Side-chain changes in a nanobody against a bacterial TIGR02391 family protein

The target is a bacterial TIGR02391 family protein: MKGLLECRSTHPEVFKYCRAELLQDNYFHAVFEAIKGLGQRIRKMSGLKSDGADLVSTAFSTKSPIIALNSLSSETEVSEQKGVANLLTGVFGAVRNPVAHAPRTEWTMPEQDAVDMFSLVSYLHRKLDSASVVSGGKV

The starting nanobody, numbered sequentially along its chain, is: QLQLVESGGGLVQAGGSMRLSCAASGTISNYVMGWHRQAPGKQRELVAKIVVKLTDYDDSVKGRFTISRDNTKNTVYLQMNSLKVEDTAVYYCAAWRRGLNEPAYWGQGTQVTVSS

Computed backbone of the complex, before any changes:
């Protein structure tokens, strides 16, 4: 798993929070930690304290953005911001229900699903790398 | 390394206008640019930010101050109208790298003094 992700040039922030879990083949927990790391990066960039959908909708608002993925100067650029915000909300939601509703021993993820999730988290980190913090991060 | 040099500060009467300039030593098109100010005995505070066309202002200056940028001249401007004594401060130009919320570069500052 780790070697495959390195061959794909996975964003370094993906590994920051899940290296040990990945080596133990605990794919669900490794993906969960990587997603928490993504949320933490957004909180650090924005200065917000919230999580999940509330964090994303406030940080990536197209009317009053704190984080702008582009210049927000065309319909296409506004649609990109909204689309990436939807991906972020979906990623945070993808792990919330199993954690809330299932015993830890039932937290499983096929290897292929884990690879796909890590690739998605990696893509989202690269979007953040190019983003601009517009507001001073005050709510 | 990006170097920022402010100019245009000085003494102005209340109700007057002043334009600050910030000359950068290199290309600014990939930076968020902005202005902070620090009044005597106070903490440095954000005044205005600009990302291409997106702008953000402190509430105390909205409608009076306008930030703009000219990427072809690597210069950022702060047009200050209807100046108040409370606007007296050292004004600093700042640049943010993408992906980060803290300024990477600061200018040395220019004094603005508003007299009654």
């Amino acid at each position: 798993m780790k070697g495959l992700l390195e061959c794909r040039s996975t964003h370094p922030e993906v590994f920051k929070y899940c290296r040990a879990e990945l080596l133990q083949d605990n794919y669900f927990h490794a993906v969960f930690e990587a997603i928490k790391g993504l949320g933490q990066r957004i909180r650090k960039m924005s200065g917000l304290k919230s999580d999940g959908a509330d964090l994303v909708s406030t940080a990536f608002s197209t009317k009053s953005p704190i984080i702008a993925l582009n210049s927000l100067s065309s319909e296409t650029e506004v649609s990109e911001q909204k689309g990436v915000a939807n991906l972020l909300t979906g990623v945070f939601g993808a792990v919330r229900n199993p954690v809330a509703h299932a015993p830890r021993t039932e937290w499983t993820m096929p290897e292929q699903d884990a690879v796909d999730m890590f690739s998605l988290v990696s893509y989202l980190h690269r979007k953040l790398d190019s983003a601009s913090v517009v507001s001073g991060g005050k709510v | 390394q990006l170097q920022l040099v402010e100019s245009g500060g000085g003494l102005v009467q209340a109700g007057g206008s002043m334009r600050l300039s910030c000359a950068a030593s290199g290309t600014i098109s990939n930076y968020v640019m902005g202005w902070h100010r620090q009044a005597p005995g106070k903490q440095r505070e954000l005044v205005a930010k600009i990302v291409v066309k997106l702008t953000d202002y402190d509430d105390s200056v909205k409608g009076r101050f306008t930030i703009s940028r000219d990427n072809t001249k690597n210069t950022v401007y702060l047009q200050m109208n209807s100046l108040k004594v409370e606007d007296t401060a050292v004004y600093y130009c700042a640049a943010w790298r993408r992906g980060l919320n803290e300024p990477a570069y600061w200018g040395q500052g220019t004094q603005v003094t508003v007299s009654s």

All structures and shifts in binding described here are computed predictions that have not been checked by experiment.

The first candidate combines K49Y and L54N in CDR2 and scores far below the starting design, which remains the incumbent. In that design, binder K49 hydrogen-bonds to the backbone of target V133, and binder L54 rests against target V134. Tyrosine replaces a flexible amine-bearing side chain with a bulky ring, while asparagine puts a polar amide beside a hydrophobic valine. Either could be damaging, but the candidate has no reliable modelled placement from which to read new contacts.

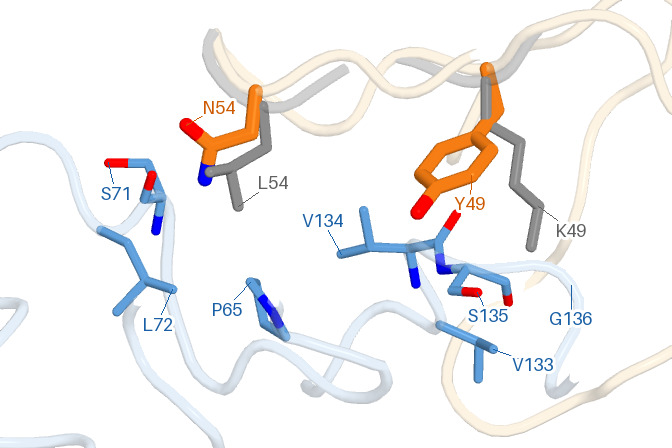
K49Y and L54N overlaid on the incumbent's pose, with old side chains in gray, new ones in orange and target residues, including V133 and V134, in blue. The close-ups each come from a single predicted structure, whose polar contacts are dashed; some don't hold up in repeat predictions, and the text doesn't count them.

With V51N in CDR2 and R98S in CDR3, the nanobody is expected to be a much weaker binder. The incumbent's V51 lies against target S132 and V134, and its R98 lies against target S130. The candidate cannot be positioned with confidence. Making a nonpolar contact polar and shortening a long side chain could each remove useful packing, and their effects cannot be separated here.

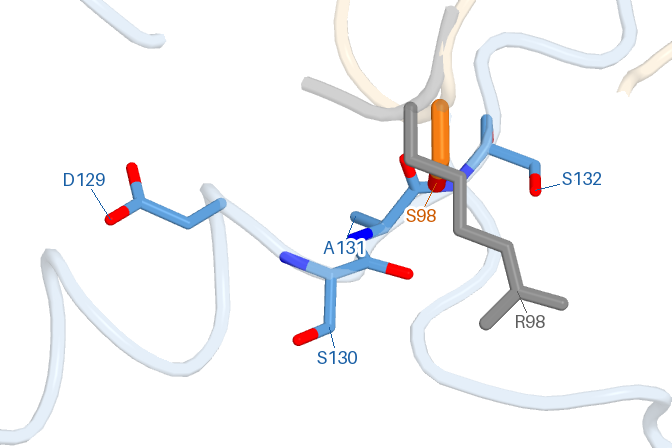
R98S superimposed on the incumbent's pose, near target D129, S130, A131 and S132.

N101D, alone in CDR3, scores far below the incumbent. Binder N101 hydrogen-bonds to the backbone of target M45 and touches both M45 and V133. Aspartate has nearly the same shape, but it is negatively charged and lacks the amide's hydrogen-bond donor. No dependable complex emerges, and a plausible reason is that a carboxylate is poorly suited to a site offering backbone carbonyls and hydrophobic side chains.

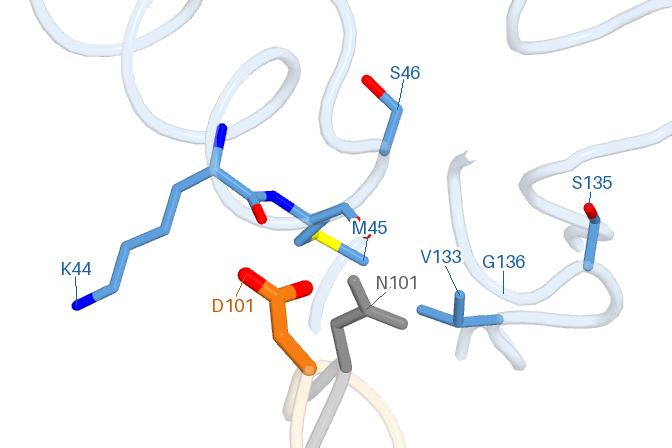
N101D laid over the incumbent's pose, with target K44, M45 and V133.

The pairing of D56Y with G99A scores above the incumbent and replaces it. Binder Y56 lies against target V134 and S135, as the aspartate did, but offers a broader, uncharged surface. Binder A99 keeps the glycine's main-chain hydrogen bond to the backbone of target A131 and adds a contact with target D129, presumably through its methyl group. Elsewhere, binder V51 loses touch with target V134. Better packing may outweigh that loss, although neither change can take the credit alone.

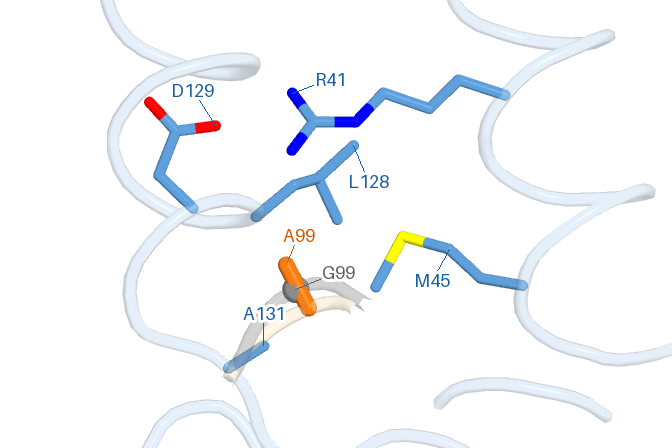
G99A with target L128, D129 and A131, alongside R41 and M45.

Adding L54Y and R98F to this new incumbent gives a candidate expected to bind much more weakly. Before the changes, binder L54 sits against target P65 and V134, while binder R98 only grazes target D129, S130 and A131. The positions of the new rings are uncertain. Tyrosine may fit the leucine's site poorly, and phenylalanine offers no hydrogen bonds to the polar stretch beside the arginine.

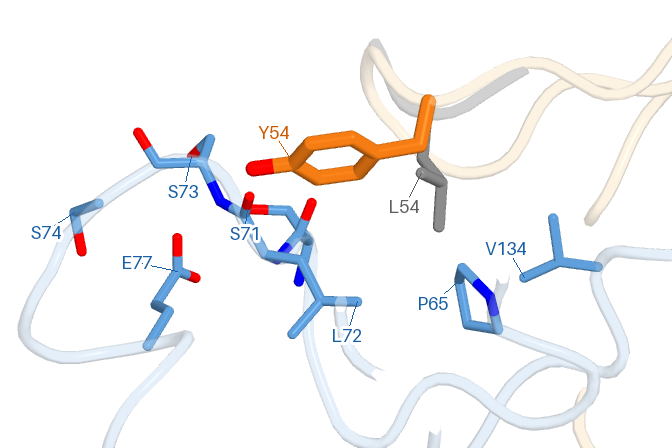
L54Y overlaid on the incumbent's pose, among target P65, S71, L72 and V134.

A different pair at the same positions, L54E and R98Y, also scores far below the incumbent. Glutamate would bring a charge to the nonpolar patch formed by target P65 and V134, and tyrosine removes a positive charge near target D129. These explanations rest on the old contacts, since the candidate has no trustworthy binding geometry.

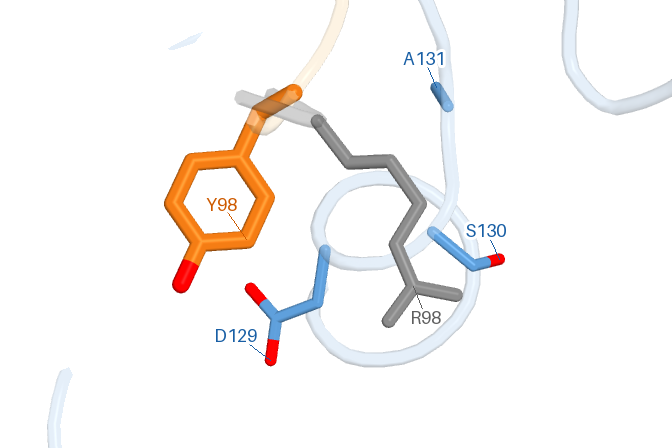
R98Y superimposed on the incumbent's pose, beside target D129, S130 and A131.

The single change N101W is expected to make a much weaker binder. In the incumbent, N101 still bonds to the backbone of target M45 and touches target V133. The tryptophan version finds no convincing placement, possibly because the large indole cannot fit where the amide does. Together with N101D, this suggests that the position prefers a compact, neutral side chain.

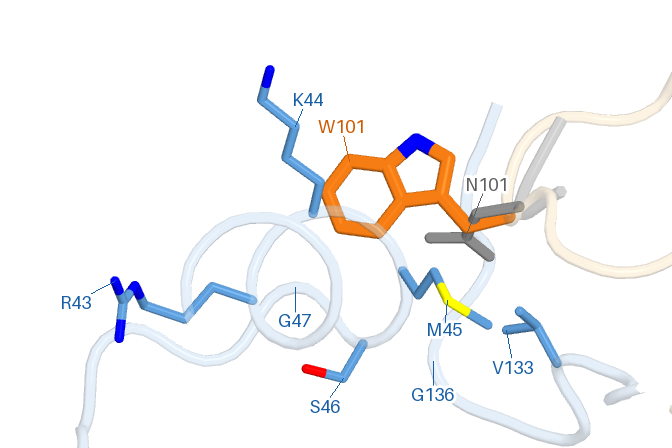
N101W with target K44, M45, S46 and V133.

When Y56T accompanies N101W, the candidate again scores far below the incumbent. It gives up the binder ring that covers target V134 and S135 as well as the asparagine beside target M45, and its own contacts cannot be assigned. Because N101W is so damaging alone, the result says little about threonine at position 56, except that it provides no rescue.

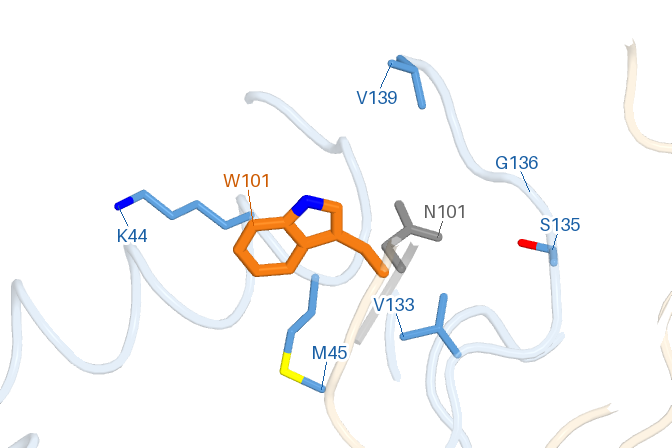
N101W in the candidate with Y56T, laid over the incumbent's pose near target M45, V133 and S135.

V52A in CDR2 scores above the incumbent and is carried forward. Binder V52 touches target S71 in the starting design but has no consistent target contact in the incumbent. The alanine does meet S71, and nearby binder L54 gains a contact with target L72. The smaller side chain probably lets CDR2 settle closer to this target loop, showing how removing atoms can improve a neighbour's packing.

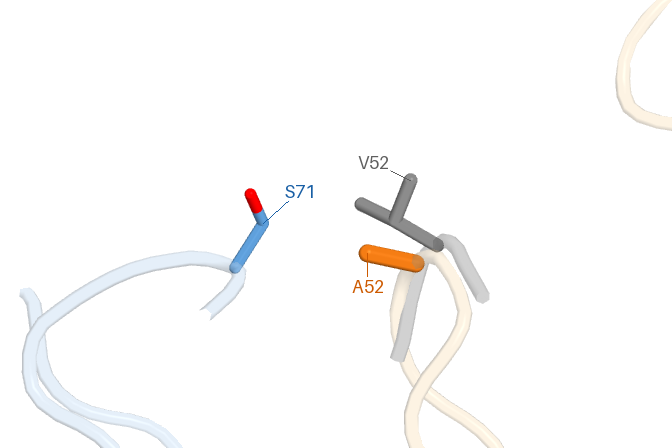
V52A beside target S71.

A candidate carrying V51F and L100E is expected to be a stronger binder, and it becomes the incumbent. Binder V51 touches only target S132 at this stage, whereas F51 spans S132 and V134. Binder position 100 merely brushes target V133, whether it holds leucine or glutamate. The gain comes even though binder N101 loses its hydrogen bond to the backbone of target M45. The ring's longer reach is a plausible explanation, but this pair does not separate it from an effect of the glutamate.

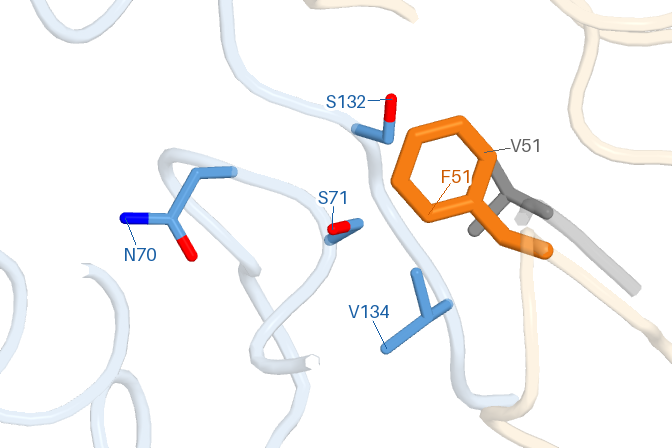
V51F with target N70, S71, S132 and V134.

Together, A99G and E102K in CDR3 score below the incumbent. Binder G99 retains the backbone hydrogen bond with target A131 but loses the alanine's contact with target D129, and binder L54 parts from target L72. Binder E102 has no stable partner on the target, and the lysine only skims target K138 and V139. The result fits a useful role for the alanine methyl, although the charge reversal could also contribute.

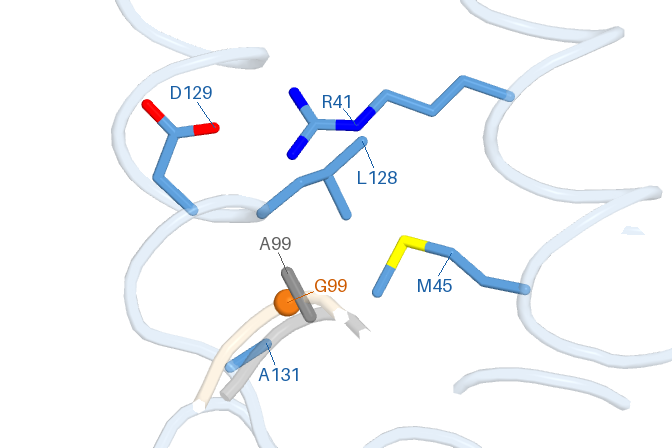
A99G with target R41, M45, L128, D129 and A131.

Much weaker binding is expected from F51G combined with Y56D. In the incumbent, F51 covers target S132 and V134, while Y56 now lies along target S135 and G136. Removing both rings presumably strips much of the packing from this stretch, and glycine may also loosen CDR2. The prediction does not settle on a bound arrangement.

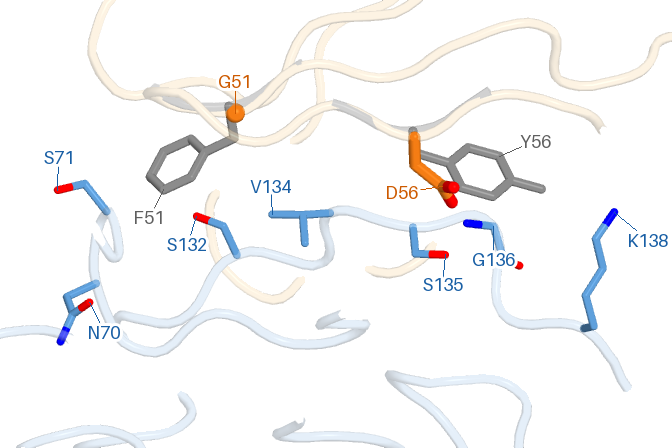
F51G and Y56D overlaid on the incumbent's pose, along target S132, V134, S135 and G136.

F51I on its own scores below the incumbent. Binder I51 keeps the contact with target S132 but not the one with V134. Its neighbours also adjust, with binder A52 losing target S71 and binder L54 picking it up. Since isoleucine is also hydrophobic, this isolated change suggests that phenylalanine's reach and flat shape matter beyond its nonpolar character.

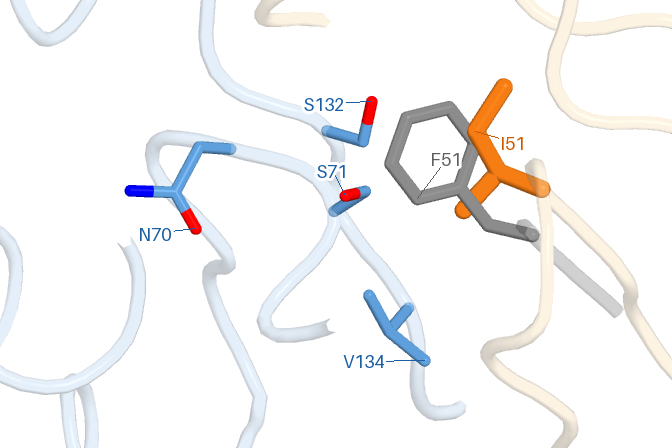
F51I with target N70, S71, S132 and V134.

The candidate with A52S and Y56D scores about level with the incumbent, which is retained. Binder S52 still touches target S71 and adds a hydrogen bond to its backbone. Binder D56 stays against target S135, hydrogen-bonds to it, and replaces the tyrosine's packing on target G136 with a bond to that residue's backbone. Binder K49 shifts a hydrogen bond from the backbone of target S135 to that of G136, and binder H36 meets target V139. The added polar contacts bring no net gain, perhaps because they only repay the cost of shedding water and losing the ring. Tolerance of Y56D here points toward F51G as the larger problem in the earlier pair, although A52S could be compensating.

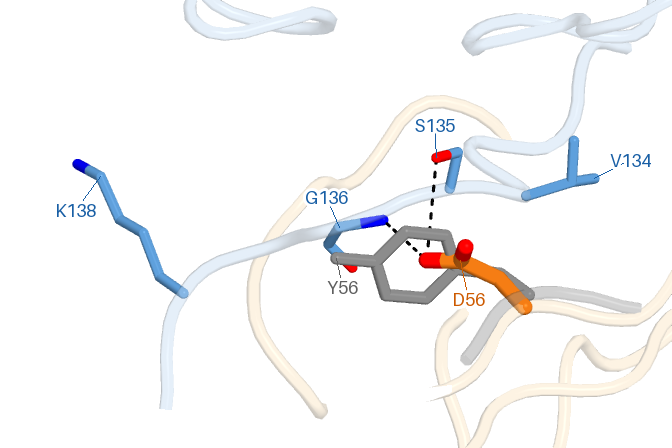
Y56D with target V134, S135, G136 and K138.

Combining F51S with R98N yields a candidate that scores far below the incumbent. Serine is unlikely to bridge target S132 and V134 as binder F51 does. Binder R98 now rests on target S130 and hydrogen-bonds to its backbone, which the shorter asparagine may not reach. With no reliable model of the new complex, the loss cannot be pinned on either change.

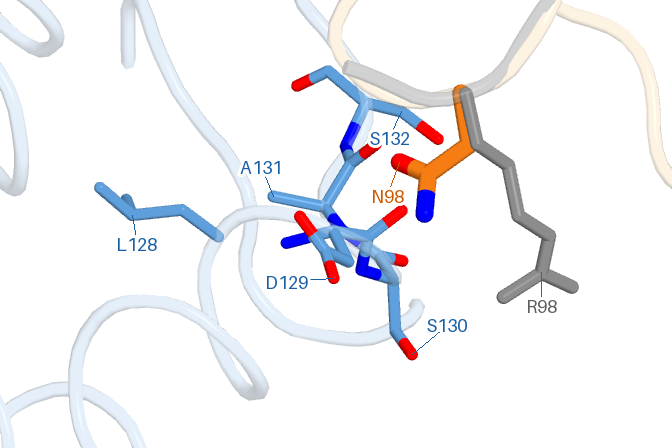
R98N superimposed on the incumbent's pose, near target D129, S130 and A131.

The best design overall carries V51F, V52A, D56Y, G99A and L100E. It scores far above the starting design, and its interface is predicted with confidence. Its sequence is: QLQLVESGGGLVQAGGSMRLSCAASGTISNYVMGWHRQAPGKQRELVAKIFAKLTYYDDSVKGRFTISRDNTKNTVYLQMNSLKVEDTAVYYCAAWRRAENEPAYWGQGTQVTVSS

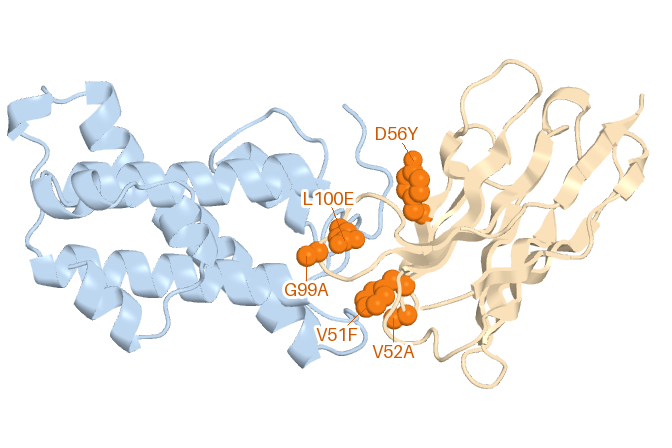
The whole final complex, with the target in pale blue, the binder in pale orange and side chains that differ from the start as orange spheres.

The predictions favor a binder that follows the target from D129 to G136, covering its side chains and hydrogen-bonding to its backbone. In CDR2, they favor an aromatic ring at position 51 across target S132 and V134, and a small residue at 52 beside target S71. Binder L54 supplies nonpolar packing on target L72 and V134, while binder K49 bonds to the backbone of target V133 and S135. Binder position 56 appears more permissive: tyrosine packs along target S135 and G136, but aspartate does about as well when paired with serine at 52. Binder V32 and L46 add contacts with target S132 and G136, respectively.

In CDR3, the favored arrangement has R98 reaching the backbone of target S130, and A99 touching target D129 while pairing with the backbone of A131. A compact, neutral amide suits binder position 101, where asparagine in the best design bonds to the backbone of target K44 and rests against target M45 and V133. The clearest things to avoid, each tested alone, are aspartate or tryptophan at 101 and isoleucine in place of F51. The predictions also disfavor glycine or small polar residues at 51 and every tested replacement of binder K49, L54 or R98, although that evidence comes only from paired changes.